Scientist: The target is the flavodoxin domain-containing protein from Corynebacterium, possibly one domain of it, and the starting binder is a nanobody, with each chain numbered straight through from its first residue.
Target sequence: MIHIRFHSVYGSTKYYAEALAQAVGALSIEALDVPIPSDGLPVVILSPVHGPSIAGIKVAQRYHETHPIALVAVGMTLLDVAQKRDQMRSSAPEDCARFYLPGRLDYSQLNPAHRAAMTSLVAFLKAKPLKNANDKSIIVGYNKTVDHVDVDKLKPVIQWAHSAAS
Starting nanobody sequence: EVQLQASGGGFVQPGGSLRLSCAASGSISSLGTVGWFRQAPGKEREFVSAITTGRTVDSYYADSVKGRFTISRDNSKNTVYLQMNSLRAEDTATYYCAPIDTDDLFSLAYYWGQGTQVTVSS

Predicted starting complex, target first:
Amino acid sequence: MIHIRFHSVYGSTKYYAEALAQAVGALSIEALDVPIPSDGLPVVILSPVHGPSIAGIKVAQRYHETHPIALVAVGMTLLDVAQKRDQMRSSAPEDCARFYLPGRLDYSQLNPAHRAAMTSLVAFLKAKPLKNANDKSIIVGYNKTVDHVDVDKLKPVIQWAHSAAS
Amino acid sequence: EVQLQASGGGFVQPGGSLRLSCAASGSISSLGTVGWFRQAPGKEREFVSAITTGRTVDSYYADSVKGRFTISRDNSKNTVYLQMNSLRAEDTATYYCAPIDTDDLFSLAYYWGQGTQVTVSS
């Protein structure tokens, strides 16, 4: 049994949080700001990649000394690229496990600030003479619905949760 | 977290030059790429130029500024520069610098700090 805390803007992080709860059993599945009981049980914290920080990292910083913690980022970077870059490494507590899950994005539902940010990013990427696979994926997916959600990618998180709960 | 501050804007006649600075609160070598963006009143923010801040120096330019603007950096001063020559009225905008992070599609929504005004007018 574990605790789950998540933040979701466009839905894919919530989908993964609910699938995880069904797979391992959760005593609680709540938003990031809901306090975690002082029971020492494992906690999985899921949040999307956006803005100046990944919101779940602050929760991990508060609880990592009293609970085993896994941080899960959900984003649109190609999975093999995201795993190599490990973008949470420098900001997350060293004793927290870190995972990345592929998300989905429907451009028609983006808020104006996120749409403007994507327009600016894609303009930069188009100006590059040599584009890597991730750059091309972002350009091709611009103005489309892109769904990379894959519940099978939860398996390492599930294995961590079983190990931490034992 | 490294913060970026744009400066060096001003009033200039068409055909004139300005040099903008983007000063970092810490090392820029860890940022990967720093970009300049601009926004004129009533228009969307647009990409201007970018430079990599690691060991290899690569520079990128929007088509509208190629040949007129030159981006550079000095990692020892943690600063990126934009030399703007042959300025035109359509270059009038507030100019912003920001780190570009391809792992966070929305990072530019949140890293848009104070800009510097460039006004090109006779």
The structures, and every verdict on whether a change strengthens, weakens or preserves binding, come from computation, not from measurement.

Scientist: Take the binder's Leu105, in the CDR3 loop. Does predicted binding rise after Leu105 to Ile?

Colleague: No, it is predicted to stay flat. Leu105 packs against the target's Met76, Met118 and Ile138. Ile105 keeps Met76 and Ile138 but exchanges Met118 for Leu121, and the binder's Tyr110 loses its packing on the target's His114. The two side chains are similar in size and equally greasy, which probably explains the small difference. The reference remains the starting design, with Leu105.

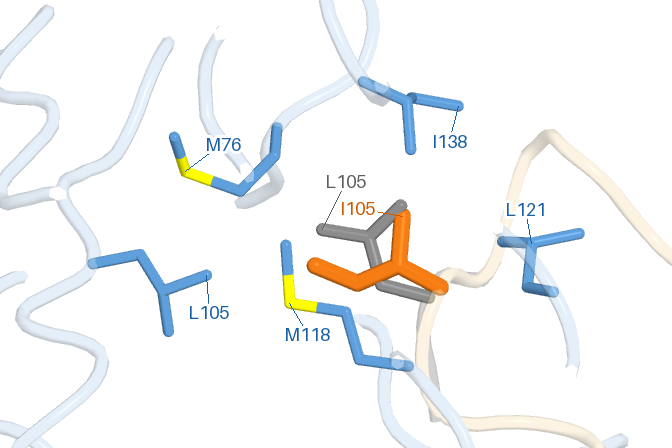
Binder Leu105 to Ile beside the target's Met76, Leu105, Met118, Leu121 and Ile138, with the old side chain in gray, the new one in orange and the target's residues in blue. Here and below, any dashes link polar atoms that lie close in one sampled model; only those that persist from model to model count as bonds in the text.

Scientist: Next is Asp103, also in CDR3, replaced by Tyr in the starting design. Does predicted binding to the target drop?

Colleague: No, it is predicted to climb. Asp103 hydrogen-bonds to the target's Thr77 and both packs on and forms a salt bridge with its Arg85. Tyr103 gives up the salt bridge but packs on Val81, Arg85 and Asn134, while its backbone hydrogen-bonds to Thr77. Nearby, the backbone of the binder's Thr102 gains a hydrogen bond to Asn134, though Tyr110 loses its packing on His114. The larger aromatic side chain probably repays the lost charge pairing with broader contact. Tyr103 enters the reference.

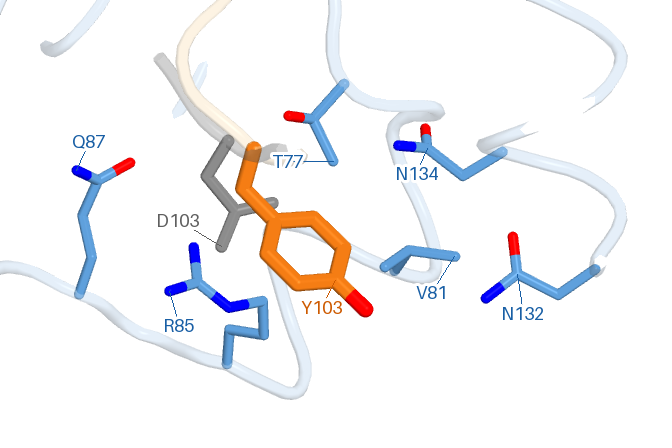
Binder Asp103 to Tyr beside the target's Thr77, Val81, Arg85, Gln87, Asn132 and Asn134.

Scientist: Now a double variant on that reference: Asp101 to Tyr and Phe106 to Ser, both in CDR3. What is the predicted effect on binding?

Colleague: Negative, and the predicted loss is large. Before the change, Asp101 only grazes the target's Arg85 and Leu121, whereas Phe106 packs on Tyr10, His50, Leu105, Leu110 and His114 of the target. Afterwards, neither new side chain is placed reliably enough for its contacts to be read. Serine is small and polar, so it probably cannot fill the space a phenylalanine ring occupies, but the two replacements come together and their shares can't be separated. The reference keeps Asp101 and Phe106.

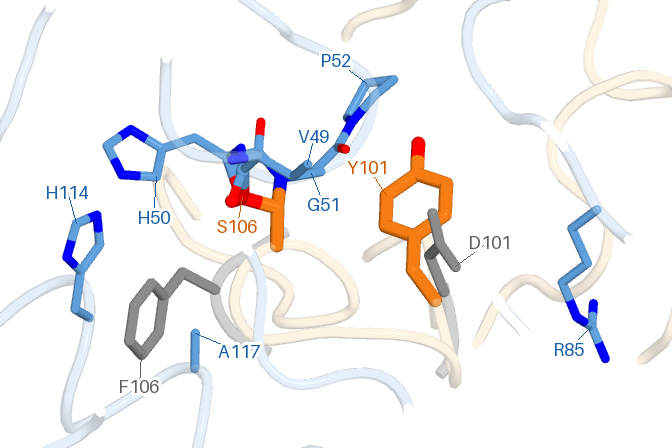
Binder Asp101 to Tyr and Phe106 to Ser beside the target's Val49, His50, Gly51, Pro52, Arg85, His114 and Ala117.

Scientist: Another CDR3 pair: Asp104 to Asn with Ser107 to Leu. Does predicted binding rise?

Colleague: Yes, it is predicted to rise. Asp104 packs on the target's Val49, His50 and Gly51, and its side chain hydrogen-bonds to the backbone of Gly51. Asn104 keeps that hydrogen bond and the packing on Val49 and Gly51, without the negative charge. Ser107 merely brushes Gly51, while Leu107 packs on both Gly51 and Pro52. Elsewhere, the binder's Leu105 gains contact with the target's Leu121, and Tyr103 loses its backbone hydrogen bond to Thr77. The extra greasy surface at 107 may help, but the pair arrives together, so neither replacement earns the credit alone. The reference now carries Tyr103, Asn104 and Leu107.

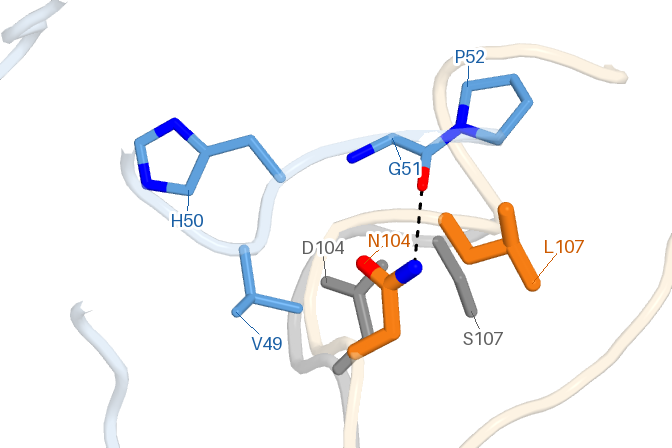
Binder Asp104 to Asn and Ser107 to Leu beside the target's Val49, His50, Gly51 and Pro52.

Scientist: Staying in CDR3, consider Phe106 to Leu together with Leu108 to Asp. Does predicted binding drop?

Colleague: Yes, it is predicted to drop a long way. Phe106 packs on the target's Tyr10, His50, Leu105, Leu110, His114 and Met118, but Leu106 only skims His50 and Gly51. Leu108 packs on Ala117, Ser120 and Leu121, and Asp108 swaps all of that for a hydrogen bond to His114. There are gains, including a salt bridge from the binder's Asp101 to Arg85 and a hydrogen bond from Asn104 to Gln87, but Asn104 loses its bond to the backbone of Gly51. Replacing greasy packing with a smaller side chain and a charged one is the probable cause, with the shares unresolved. The reference stands.

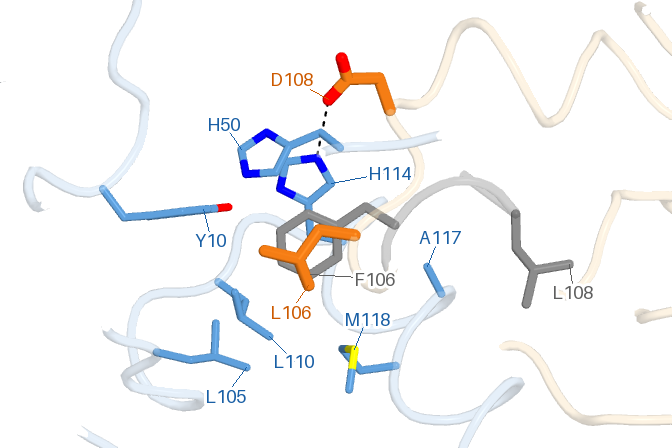
Binder Phe106 to Leu and Leu108 to Asp beside the target's Tyr10, His50, Leu105, Leu110, His114, Ala117 and Met118.

Scientist: What is the predicted effect of pairing Leu107 to Pro with Tyr110 to Arg, again in CDR3?

Colleague: Negative, with another large predicted loss. Leu107 packs on the target's Gly51 and Pro52, and Pro107 has no steady contact with the target. Tyr110 packs on His50, Gly51 and Pro52, and Arg110 retains only Pro52. The binder's Leu105 also loses Leu121 and Ile138, and its Tyr60 loses Lys128. Together the two replacements strip much of the packing from the target's 50 to 52 loop, which probably matters, though neither can be blamed individually. Leu107 and Tyr110 stay in the reference.

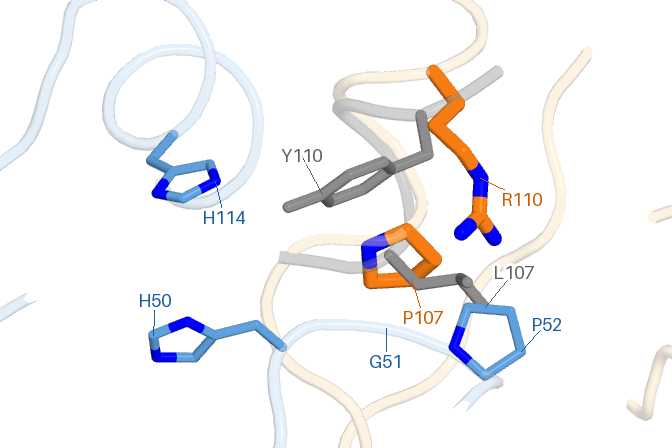
Binder Leu107 to Pro and Tyr110 to Arg beside the target's His50, Gly51, Pro52 and His114.

Scientist: Leu108 can also be tested by itself. Does predicted binding rise after Leu108 to Phe?

Colleague: No, it is predicted to fall. Leucine and phenylalanine both pack on the target's Ala117, Ser120 and Leu121, so the contacts don't explain the loss. The larger ring may simply fit less comfortably there, but that is a guess. The reference keeps Leu108.

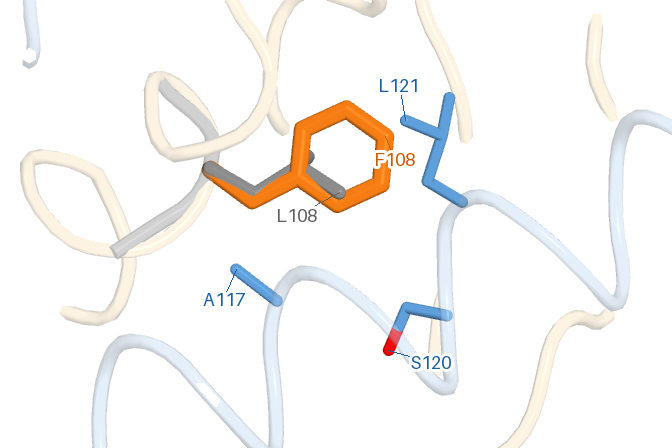
Binder Leu108 to Phe beside the target's Ala117, Ser120 and Leu121.

Scientist: Return to Leu105 to Ile, this time in the reference that has Tyr103, Asn104 and Leu107. Does predicted binding drop?

Colleague: No, it is predicted to climb. Here Leu105 packs on the target's Met76, Met118, Leu121 and Ile138, and Ile105 keeps all but Ile138. One contact fewer doesn't account for a gain. The same replacement is neutral in the starting design, so the altered neighbours may influence the result. Ile105 joins Tyr103, Asn104 and Leu107 in the reference.

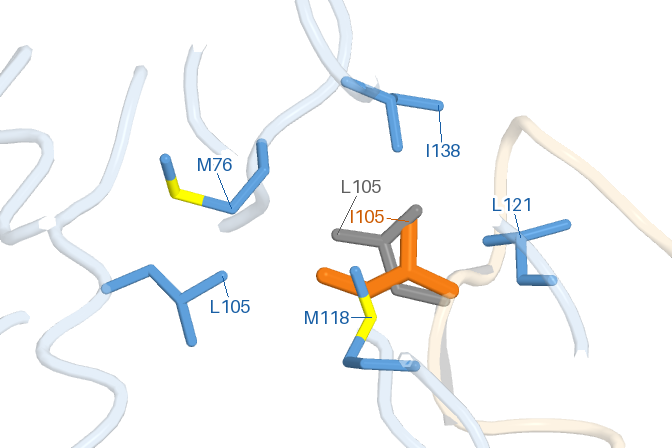
Binder Leu105 to Ile, in the updated reference, beside the target's Met76, Leu105, Met118, Leu121 and Ile138.

Scientist: What about Tyr110 to Lys, toward the end of CDR3? What is its predicted effect?

Colleague: Negative. Tyr110 packs on the target's His50, Gly51 and Pro52 and hydrogen-bonds to His114. Lys110 keeps only the packing on Pro52. A flexible charged chain probably can't replace the broad contact of an aromatic ring here. Tyr110 remains in the reference.

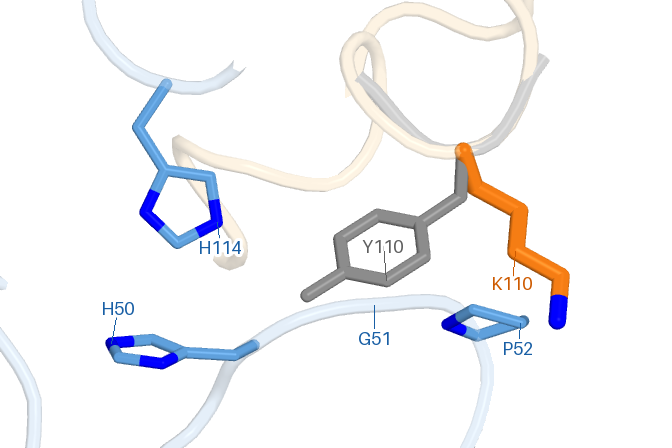
Binder Tyr110 to Lys beside the target's His50, Gly51, Pro52 and His114.

Scientist: Now Tyr103 again. Does predicted binding rise after Tyr103 to Ile?

Colleague: No, it is predicted to fall a long way. Tyr103 packs on the target's Thr77, Val81, Arg85 and Asn134, while Ile103 reaches only Thr77 and Arg85. The binder's Thr102 also loses Leu125, and Leu107 loses Gly51 and Pro52. Isoleucine is greasy but smaller and lacks a ring, so it probably covers too little of this surface. The reference keeps Tyr103.

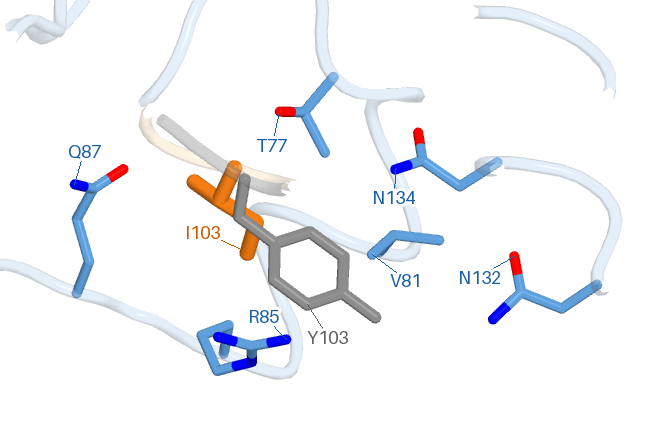
Binder Tyr103 to Ile beside the target's Thr77, Val81, Arg85, Gln87, Asn132 and Asn134.

Scientist: Phe106 to Tyr adds a hydroxyl in the middle of CDR3. Does predicted binding drop?

Colleague: No, it is predicted to hold steady. Tyr106 keeps the packing on the target's Tyr10, His50, Leu110, His114 and Met118, losing only its Leu105. The binder's Tyr110 gains a hydrogen bond to the backbone of His50, while the backbone of Thr102 loses its bond to Asn134. Keeping the aromatic ring probably preserves most of what matters. With no predicted gain, Phe106 stays.

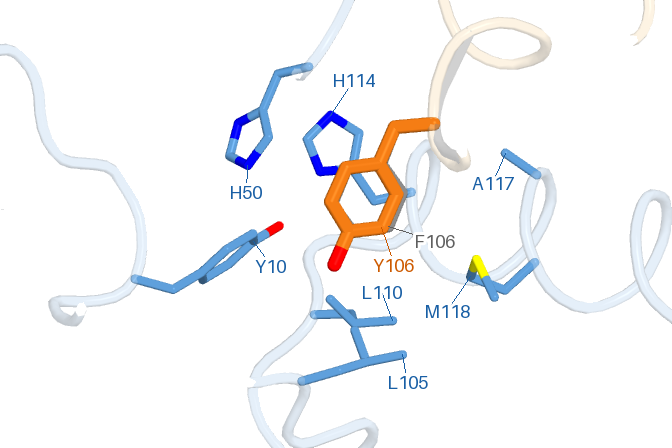
Binder Phe106 to Tyr beside the target's Tyr10, His50, Leu105, Leu110, His114, Ala117 and Met118.

Scientist: At the start of this stretch of CDR3, what is the predicted effect of Ile100 to Val?

Colleague: Neutral. Both side chains pack on the target's Phe124, and valine is only slightly smaller, which probably explains the similarity. The reference keeps Ile100.

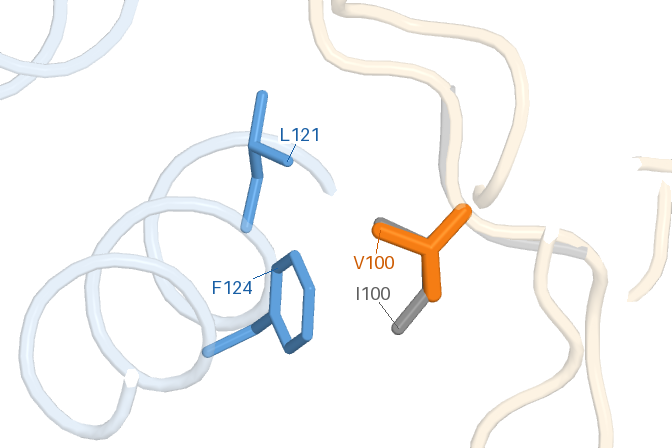
Binder Ile100 to Val beside the target's Leu121 and Phe124.

Scientist: Ala109 is a small CDR3 residue. Does predicted binding rise after Ala109 to Tyr?

Colleague: No, it is predicted to fall. Alanine and tyrosine both pack on the target's Ala113, so the contacts don't show why. The much bulkier side chain may be hard to accommodate, but that is only an inference. Ala109 stays in the reference.

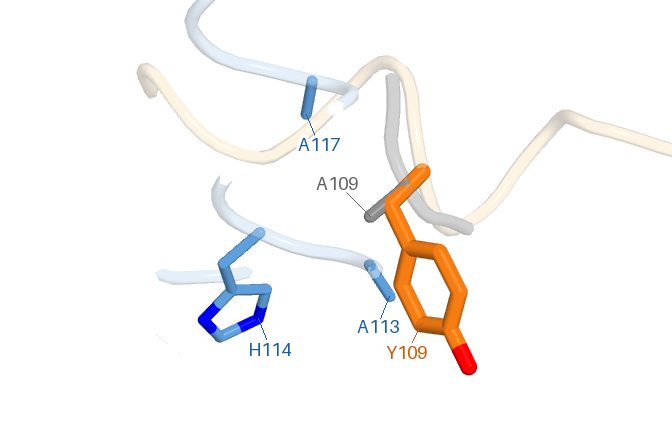
Binder Ala109 to Tyr beside the target's Ala113, His114 and Ala117.

Scientist: Consider Tyr110 to Leu, which is greasy rather than charged. Does predicted binding drop?

Colleague: Yes, it is predicted to drop. Leu110 still packs on the target's Gly51 and Pro52, but the packing on His50 and the hydrogen bond to His114 are gone. Leucine has neither a ring nor a polar group, so it probably can't supply both kinds of contact. The reference keeps Tyr110.

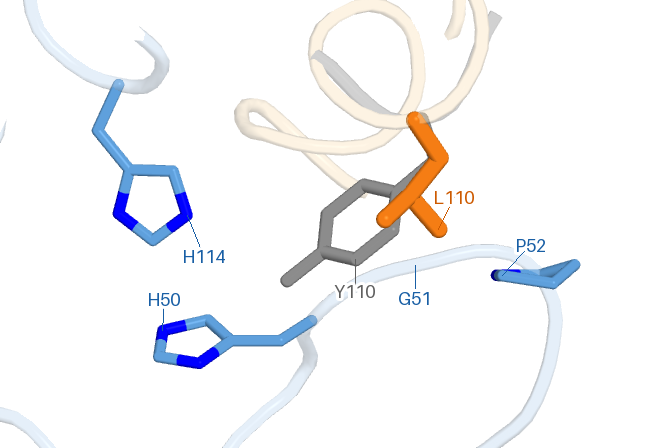
Binder Tyr110 to Leu beside the target's His50, Gly51, Pro52 and His114.

Scientist: And Tyr111 to Thr, just beyond it in CDR3: what is the predicted effect?

Colleague: Neutral. Tyr111 only grazes the target's Pro52, and Thr111 has no steady contact. The binder's Ala109 and Tyr110 pick up packing on His114, while Leu107 loses Gly51. A side chain that contributes so little probably costs little to replace. Tyr111 stays.

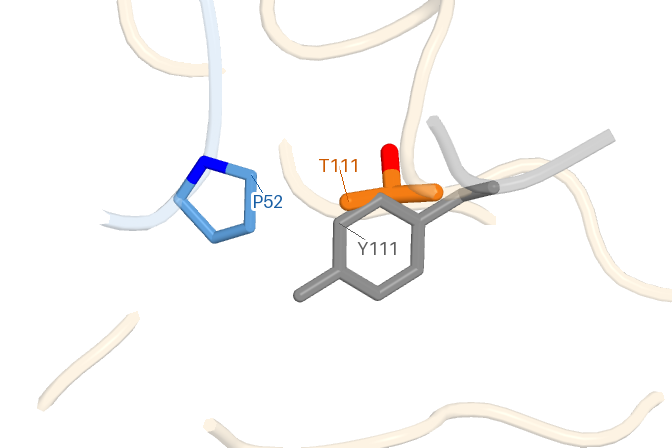
Binder Tyr111 to Thr beside the target's Pro52.

Scientist: Which design is the overall best, then?

Colleague: The reference with Asp103 to Tyr, Asp104 to Asn, Leu105 to Ile and Ser107 to Leu. Its predicted binding is far better than the starting design's.
Final nanobody sequence: EVQLQASGGGFVQPGGSLRLSCAASGSISSLGTVGWFRQAPGKEREFVSAITTGRTVDSYYADSVKGRFTISRDNSKNTVYLQMNSLRAEDTATYYCAPIDTYNIFLLAYYWGQGTQVTVSS

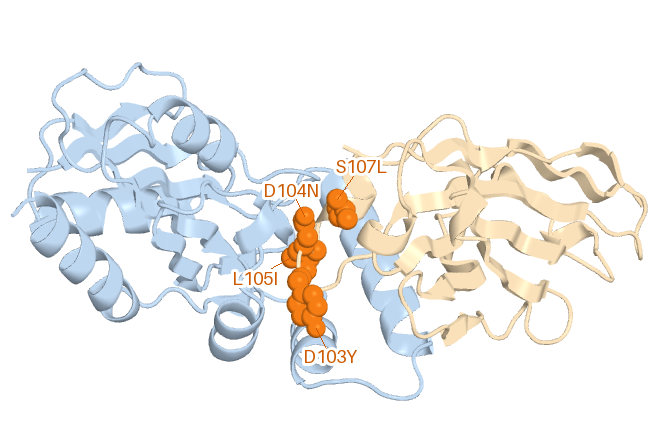
The whole final complex, with the target in pale blue, the binder in pale orange and the side chains that differ from the start as orange spheres.

Scientist: What does this target want from a binder?

Colleague: The predictions favor a largely greasy and aromatic CDR3. Position 103 wants tyrosine, since both aspartate and isoleucine fare worse. Position 106 wants an aromatic ring, either Phe or Tyr; Ser and Leu appear only in losing pairs, so the evidence against them is less direct. Position 110 wants tyrosine for both packing and hydrogen bonding, as Lys and Leu each weaken predicted binding alone.

Position 108 favors leucine over phenylalanine, and aspartate there belongs to a losing pair. Position 109 favors small alanine over tyrosine. Position 105 accepts Leu or Ile, with Ile preferred only alongside the other changes. Asn104 and Leu107 look favorable together, but their separate worth is unknown. Positions 100 and 111 tolerate the modest changes tried.

Outside CDR3, Phe47 and Tyr60 rest on the target's Phe124 and its surroundings, but they are never varied, so their importance is untested. What to avoid is charge at 110, extra bulk at 108 or 109, and loss of the aromatic ring at 103; putting charge at 108 or removing the ring at 106 also looks risky.